# An antibody interface on a Weaselvirus HD/PDEase domain

A lysine sits in a loop among isoleucines, placing a positive charge beside a greasy patch. It marks our site on the HD/PDEase domain-containing protein of Weaselvirus. Every structure and every verdict on binding here comes from computation, not from experiment.

Target sequence: MFNTFTKCLELAVLAHKGQIDKIGIDYINHPIAVASKTMERTNKEEVHIAAILHDVVEDTVFSIEVLRQLGVPEYSLEIIKLLTKTKGEPNIEYYRRIREHEDAKLVKIADIEHNTSKWRIDLLDDPELKERLLGKYSYAMKALNFEVE

Starting antibody Fv: VH: DVQLQESGPSLVKPSQTLSLTCSVTGDSVDTRPWSWIRKFPGNRLEYMGYVRRGDRTFYNPSLKSRISITRDTSKNQYYLDLNSVTTEDTATYYCANHNLNYWGQGTLVTVSA VL: DIVLTQSPATLSVTPGNSVSLSCRASQSIDDELHWYQQKSHESPRLLIKYAKTLESGIPSRFSGSGSGTDFTLSINSVETEDFGMYFCQQDKNALITFGGGTKLEIK

Co-folded model of the target and the binder:
């Protein structure tokens, strides 16, 4: 039964096994950092669970339904579903629905903060890629706080 | 313009180490990732890894126990060492810059007794 | 690993006709998909970067489309110089992978 943060951390480690990020670090370090930032802003364990699992549906073979069958809390699944972009969805609609859910917004802000950490950006060592990623995340932060065009 | 040129042996015996040099002009090996890629008979391309500033590396996990990519900033060169080769390592080896828009000519390395 | 599956494996075309080559990713790679041409005894040549952006010096008859998992390279009015291998490549993460290639040959 994956209904506690510690159990869901184990699940995230399994689900992301063998995955790496753009700077060559094991991918699991990203959800861990996002969960840690989220814990600084809320005491709701179901939101911490959503943070550690936030990319599992998007980046692995696990589906919302599989996570439900494993016992992941429904509120956590609600947040994970909001954070998972659907095929063909415009970015403006994606960020709008997240902006309207306070706990999903907390997790997404933590996600962006980790992706834009100075130490990670500096490790890219590629000016064109830095510019593209920083522009992407600048748009995302604006869209999470304001209606954008 | 960035130019890359591979050099090294065209024939290597099984169990030996394959060692190649990439000479770079028009850019510095001390600023950004510099890559090795190989193309097998049958047209399959495999990314091998890179070296970048600070001698930090990334290696394809399938090669991690056998591969070493190093550099010499004073010569503006970087190197591939692939240990314990077999005939399955026979391929054309390319060096390339960080975003893979400049490639060397490629050098065919045959692994045969 | 992110697997890129290209189809068809071989595409025969009469010069002057248009073609489309498919690349499918095993997971979303957003727009981080790039297209290369490789002729016999030559190095790969970058054609399209970030799914849709034409590389400098590449003829406008080449174009790219798609995002997420499904990507297409289109060649409008194929010329004799266009025959060769075409590869897609992703760099969503540090482990860069390539598709298996599509051979474009004269019919």
């Amino acid at each position: 039964m994956f209904n506690t943060f510690t159990k869901c951390l184990e699940l995230a480690v399994l689900a992301h096994k063998g995955q790496i990020d753009k700077i060559g670090i094991d991918y699991i370090n990203h959800p861990i950092a996002v969960a840690s930032k989220t814990m600084e802003r809320t005491n709701k364990e179901e939101v911490h669970i959503a943070a550690i699992l936030h990319d599992v549906v998007e980046d692995t073979v696990f589906s919302i339904e599989v996570l439900r069958q494993l016992g992941v809390p429904e509120y956590s699944l609600e947040i994970i579903k909001l954070l998972t972009k659907t095929k063909g969805e415009p970015n403006i609609e994606y960020y709008r629905r997240i902006r309207e859910h306070e706990d999903a917004k907390l997790v997404k802000i933590a996600d962006i903060e980790h992706n834009t950490s100075k130490w990670r950006i500096d490790l890219l060592d590629d000016p064109e890629l830095k510019e593209r990623l920083l522009g992407k995340y600048s748009y995302a932060m604006k869209a999470l706080n304001f209606e954008v065009e | 313009d960035v130019q890359l040129q591979e050099s090294g042996p065209s024939l290597v015996k099984p169990s030996q180490t394959l060692s190649l040099t990439c000479s770079v002009t028009g850019d510095s090996v001390d600023t950004r990732p510099w890559s090795w890629i190989r193309k097998f008979p049958g047209n399959r391309l495999e990314y091998m890894g890179y070296v970048r500033r600070g001698d930090r590396t990334f290696y394809n996990p399938s090669l991690k126990s056998r591969i070493s990519i190093t550099r010499d900033t004073s010569k503006n060169q970087y190197y591939l060492d692939l240990n314990s080769v077999t005939t399955e390592d026979t391929a054309t080896y390319y060096c390339a810059n960080h975003n893979l828009n400049y490639w060397g000519q490629g050098t065919l390395v045959t692994v045969s007794a | 690993d992110i697997v890129l599956t290209q189809s068809p494996a071989t595409l025969s075309v009469t010069p002057g006709n248009s073609v489309s080559l498919s690349c499918r990713a095993s997971q979303s790679i957003d727009d981080e998909l790039h297209w290369y041409q490789q002729k016999s005894h030559e190095s790969p040549r970058l054609l399209i970067k970030y799914a849709k952006t034409l590389e400098s010096g590449i003829p406008s008859r080449f174009s790219g489309s798609g995002s997420g998992t499904d990507f297409t390279l289109s060649i409008n009015s194929v010329e004799t110089e266009d025959f060769g291998m075409y590869f897609c490549q992703q760099d969503k993460n540090a482990l860069i992978t390539f598709g298996g290639g599509t051979k474009l040959e004269i019919k």

Binder residues carry H: for the heavy chain or L: for the light chain, numbered sequentially along each. Target residues have no prefix. Each trial makes one or more swaps in the parent, the best design so far, and only a variant that scores above the parent replaces it.

In the starting model, that lysine, Lys22, forms a salt bridge with L:Glu32. The heavy chain meets Leu123 and the acidic pair Asp125 and Asp126, while L:Lys49 and L:Asp31 pair with Glu128 and Arg132 on a helix.

## The rim and the starting contacts

Trial 1. What happens with H:Thr31→Tyr/L:Gln27→Glu, a swap in each chain's first CDR?

Result: The pair is disfavored by the calculation. H:Thr31 only grazes Asp125, as L:Gln27 does Gln19 and Asp59, yet the variant cannot be placed reliably on the target. Glutamate might repel Asp59, or tyrosine might crowd the interface, but the two effects cannot be separated.

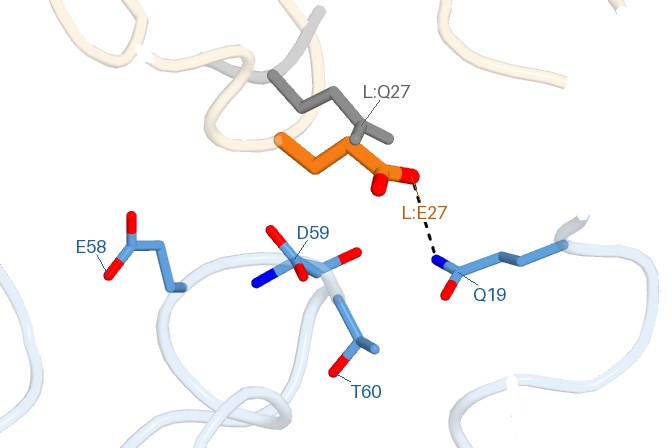
L:Gln27→Glu near Gln19, Glu58 and Asp59, with the old side chain gray, the new one orange and target residues blue. Each close-up shows one of several predicted models, with close polar atoms joined by dashes; the discussion ignores those that don't recur across predictions.

Trial 2. Does removing a charge from CDR-L3 with L:Asp91→Gln matter?

Result: The variant scores level with the parent. Both residues hydrogen-bond to Lys22 through their own backbone, which plausibly leaves the side chain free to vary.

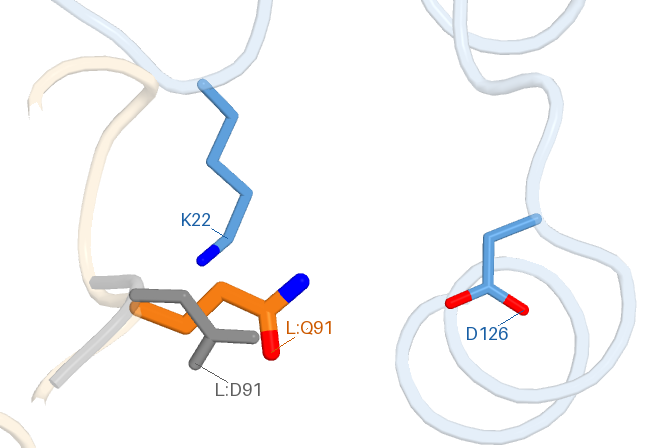
L:Asp91→Gln beside Lys22 and Asp126.

Trial 3. What about removing one from CDR-H2 with H:Arg56→Gln?

Result: This design is predicted to bind worse. The arginine rests against Leu123, whereas the glutamine variant has no dependable binding arrangement. Arginine's long hydrocarbon stem may cover the leucine in a way that glutamine cannot.

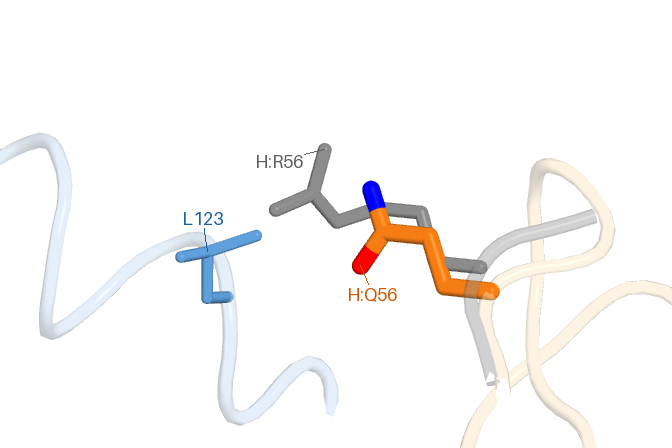
H:Arg56→Gln next to Leu123.

Trial 4. Can the target tell two bases apart in H:Arg32→Lys, in CDR-H1?

Result: Predicted binding is essentially unchanged. Each side chain only brushes Asp125, so the swap preserves both the charge and the marginal contact.

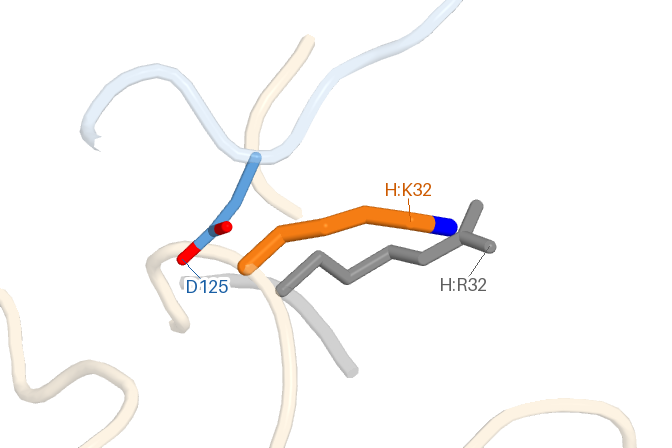
H:Arg32→Lys next to Asp125.

Trial 5. How does H:Thr31→Glu/L:Asn93→Gln fare?

Result: It scores below the parent. L:Asn93, in CDR-L3, lies against Ile20 and Asp21, and H:Thr31 skims Asp125. The variant gives no trustworthy complex to inspect. Repulsion between the new glutamate and Asp125 is plausible, though either swap could be responsible.

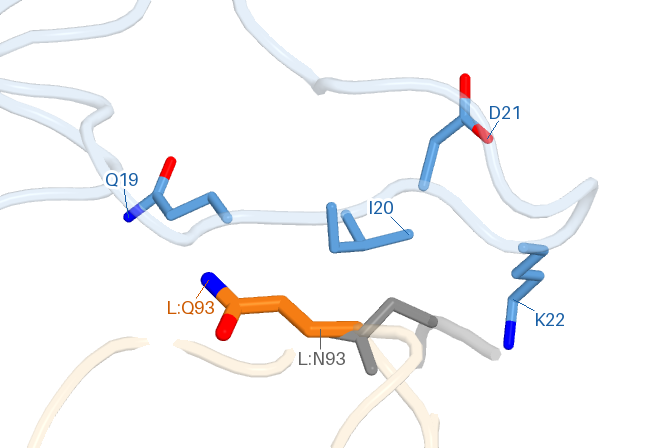
L:Asn93→Gln along the target loop from Gln19 to Lys22.

Trial 6. What follows from two branched side chains, L:Tyr50→Ile/L:Asp91→Thr?

Result: The variant is expected to be a weaker binder. In the parent, L:Tyr50 of CDR-L2 leans on Arg132 and the L:Asp91 backbone bonds to Lys22; after the swaps, the antibody's placement is uncertain. An aromatic ring suits arginine's flat, charged end, so losing it may matter, but the threonine could also contribute. The starting design remains the parent.

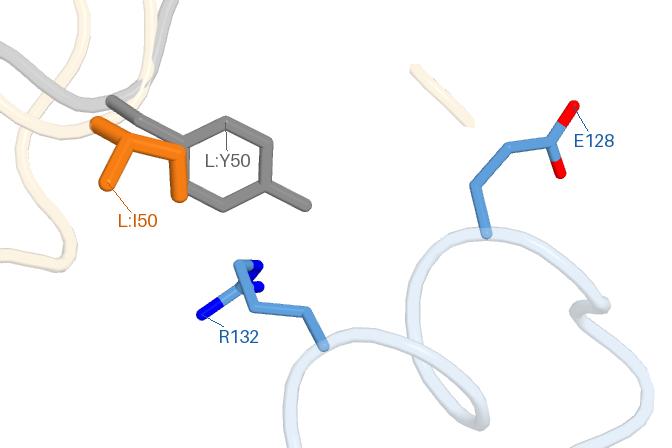
L:Tyr50→Ile beside Glu128 and Arg132.

## Acidic patches and exposed backbone

Trial 7. What does H:Pro33→Arg/L:Gln27→Arg/L:Ser28→His do in CDR-H1 and CDR-L1?

Result: The trio is favored by the calculation. H:Pro33 hardly reaches Leu124 and Asp125, but H:Arg33 hydrogen-bonds to the Leu124 backbone. L:Arg27 turns a glancing contact into a close fit against Asp59, with a hydrogen bond to its backbone. L:His28 meets Glu58, where serine has no steady partner. Long, positive hydrogen-bond donors seem suited to these acidic surroundings, although no single swap can take the credit. All three enter the parent.

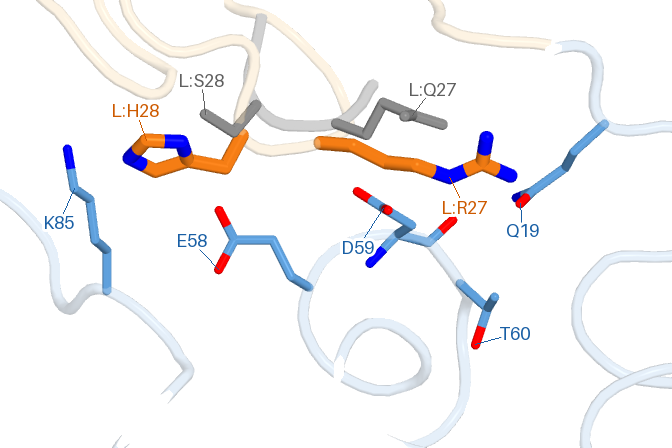
L:Gln27→Arg/L:Ser28→His near Gln19, Glu58, Asp59 and Lys85.

Trial 8. What if CDR-H3 gives up a ring through H:His98→Ser?

Result: The calculation has no real preference. Histidine sits against Asp126 and serine scarcely reaches it, suggesting that this contact contributes little.

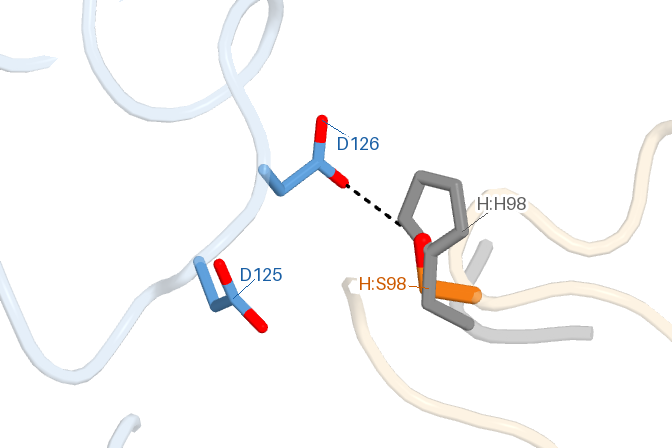
H:His98→Ser beside Asp125 and Asp126.

Trial 9. How does L:Asn93→Gln behave alone?

Result: It scores about the same as the parent. Close contact with Asp21 gives way to faint contacts with Gln19 and Ile20. The backbone hydrogen bond between L:Ala94 and Asp21 disappears, as does the packing of H:Arg52 against Leu123. The contacts do not explain why these losses are tolerated. Asparagine stays.

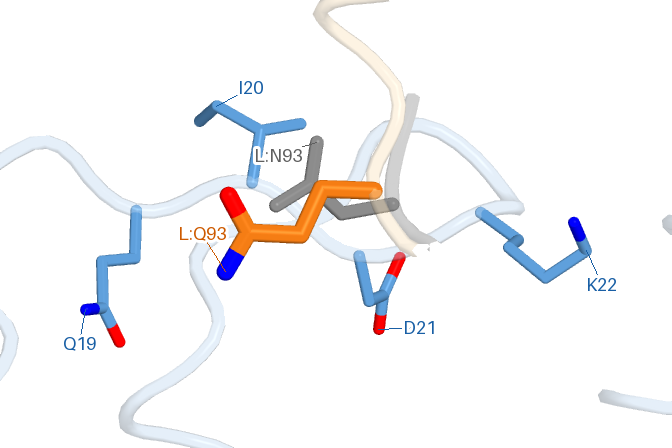
L:Asn93→Gln with Gln19, Ile20, Asp21 and Lys22.

Trial 10. What comes of shortening a CDR-H1 side chain with H:Arg32→Ser?

Result: The design is predicted to bind better. In this parent, H:Arg32 lies against Asp125 and Pro127; serine keeps only the Asp125 contact. Elsewhere, L:Lys49 settles against Glu128, while H:Arg52 loses its bond to the Leu123 backbone and L:His28 leaves Glu58. With arginine now at H:33, a small neutral neighbour may ease crowding or charge repulsion. Serine is carried forward.

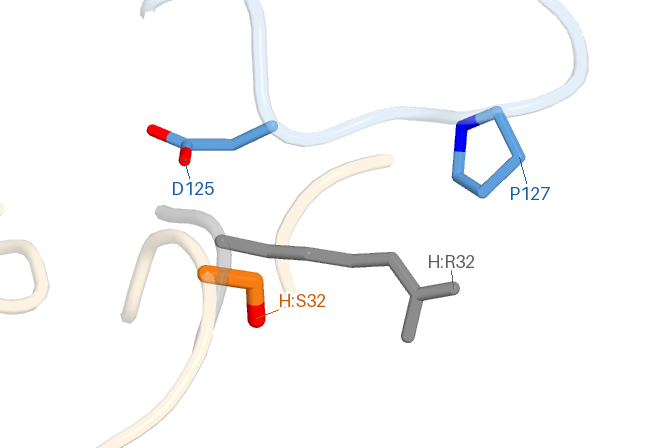
H:Arg32→Ser beside Asp125 and Pro127.

Trial 11. Where does H:Ser32→Asp/L:Asn93→Gln lead?

Result: The variant scores far below the parent. H:Asp32 keeps the Asp125 contact and adds a hydrogen bond through its own backbone, but it brings two negative charges together. L:Gln93 loosens the contact with Ile20 and Asp21, and L:Ala94 again loses its backbone bond. New contacts fail to compensate: H:Arg52 bonds to the Leu123 backbone, L:His28 meets Lys85, and L:Asp30 forms a salt bridge with that lysine. Since L:Gln93 alone is neutral in an earlier parent, repulsion at Asp125 is the likelier cause, though it is not isolated here.

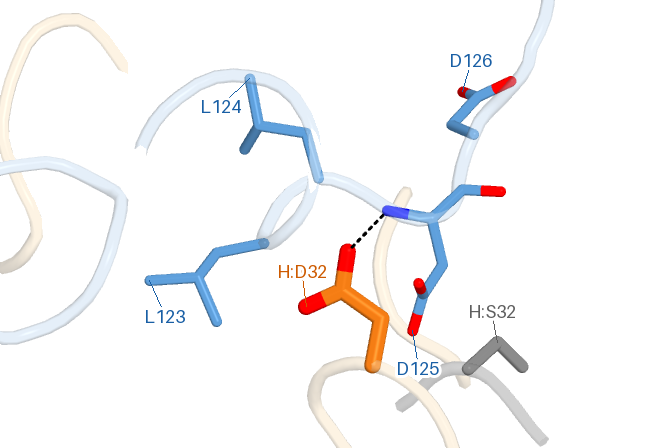
H:Ser32→Asp along the target stretch from Leu123 to Asp126.

## The light-chain loops and their heavy-chain neighbours

Trial 12. What is the effect of L:Arg27→His/L:Asp91→Arg?

Result: A stronger binder is expected. The contacts do not explain why: L:His27 gives up the hydrogen bond to the Asp59 backbone, L:Arg91 gives up its backbone bond to Lys22, and each retains only a light touch. Longer-range electrostatics may play a part, but that is conjecture. Both swaps join the parent.

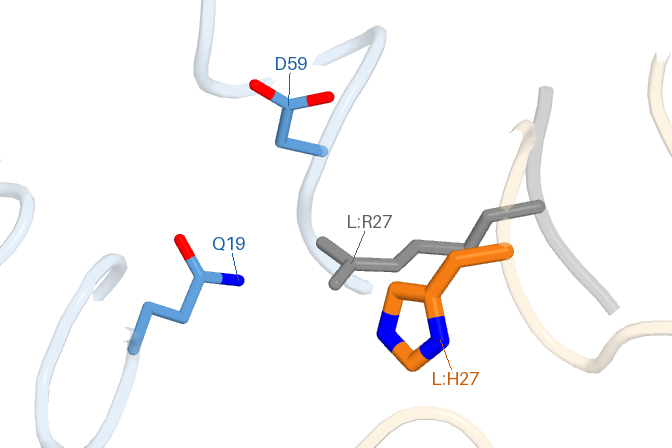
L:Arg27→His near Gln19 and Asp59.

Trial 13. How does the interface respond to H:Ser32→Lys/H:His98→Asp/L:His27→Gln?

Result: The calculation disfavors the combination. H:Lys32 makes less contact with Asp125 than serine does, and L:Gln27 loses the faint contact with Asp59. H:Asp98 replaces a ring resting on Asp126 with a negative charge near both Asp125 and Asp126. H:Arg33 also loses its bond to the Leu124 backbone, and H:Arg52 its packing against Asp125. Repulsion may unsettle this whole patch, but any of the swaps could contribute.

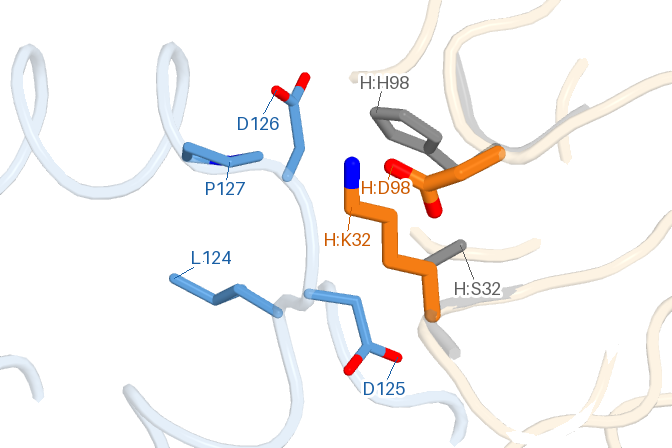
H:Ser32→Lys/H:His98→Asp along the target stretch from Leu124 to Pro127.

Trial 14. Does a longer acid in CDR-L1, L:Asp30→Glu, change anything?

Result: Predicted binding holds steady. Glutamate forms a salt bridge with Lys136, which aspartate only just reaches. The cost of shedding water and restraining flexible side chains may cancel the attraction. The parent keeps aspartate.

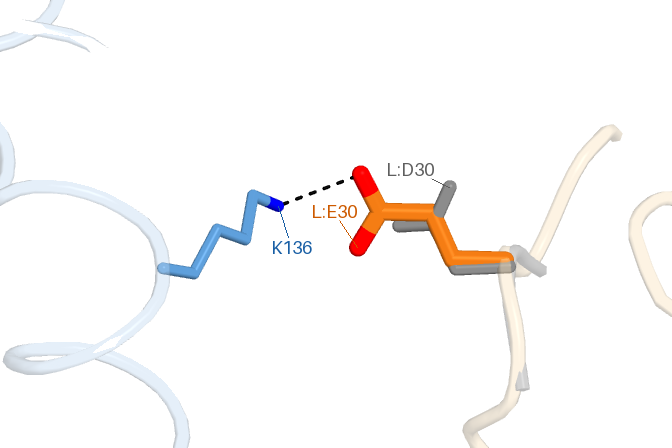
L:Asp30→Glu next to Lys136.

Trial 15. What about adding a ring to CDR-L3 with L:Ala94→Tyr?

Result: The variant is predicted to bind far worse. Alanine hydrogen-bonds to Asp21, backbone to backbone, and with tyrosine no convincing complex emerges. Trial 9 loses that bond without penalty, so the likelier problem is bulk where the two chains approach closely.

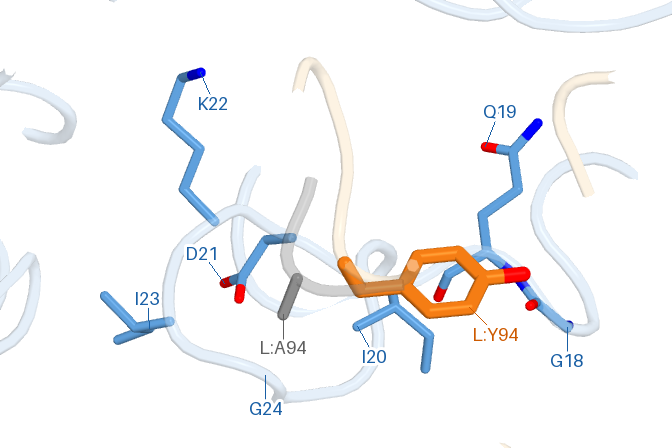
L:Ala94→Tyr, laid onto the parent's pose, beside the target loop from Gly18 to Gly24.

## The whole interface

The best design comes from trial 12 and scores far above the start, with moderate confidence in its modelled interface. It carries H:Arg32→Ser/H:Pro33→Arg/L:Gln27→His/L:Ser28→His/L:Asp91→Arg.

Final sequence: VH: DVQLQESGPSLVKPSQTLSLTCSVTGDSVDTSRWSWIRKFPGNRLEYMGYVRRGDRTFYNPSLKSRISITRDTSKNQYYLDLNSVTTEDTATYYCANHNLNYWGQGTLVTVSA VL: DIVLTQSPATLSVTPGNSVSLSCRASHHIDDELHWYQQKSHESPRLLIKYAKTLESGIPSRFSGSGSGTDFTLSINSVETEDFGMYFCQQRKNALITFGGGTKLEIK

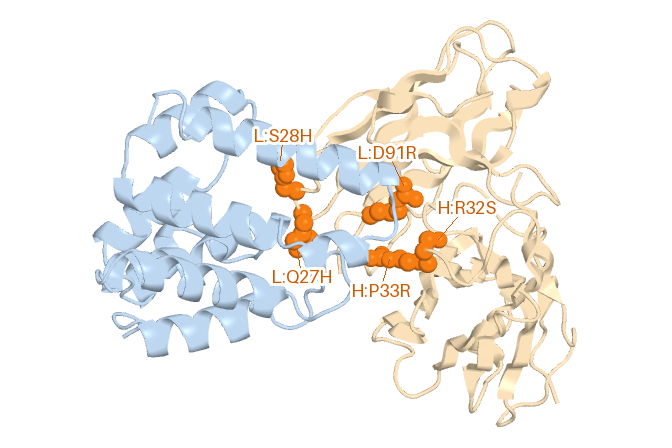
The final complex, with the target pale blue, the binder pale orange and side chains that differ from the start as orange spheres.

So what does this target want? Around Asp125, the predictions favor positive hydrogen-bond donors. H:Arg33 and H:Arg52 both form salt bridges with it, and H:Arg33 also bonds to the backbones of Lys22, Leu123 and Leu124. Beside them, small, neutral serine is favored at H:32, the only gain traced to a single swap.

The predictions also favor keeping the long H:Arg56 against Leu123 and the small L:Ala94 beside Asp21. The final model retains aromatic contacts from H:Phe58 to Ile20 and from L:Tyr50 to Arg132, with L:Asn93 against Ile20 and Asp21. Complementary charges persist too: L:Glu32 with Lys22, L:Asp31 with Arg132, and L:Lys49 with Glu128, though no trial tests them.

The predictions argue against bulk at L:94 and, on the less certain evidence of combined swaps, against acids at H:31, H:32 and H:98, near Asp125 and Asp126.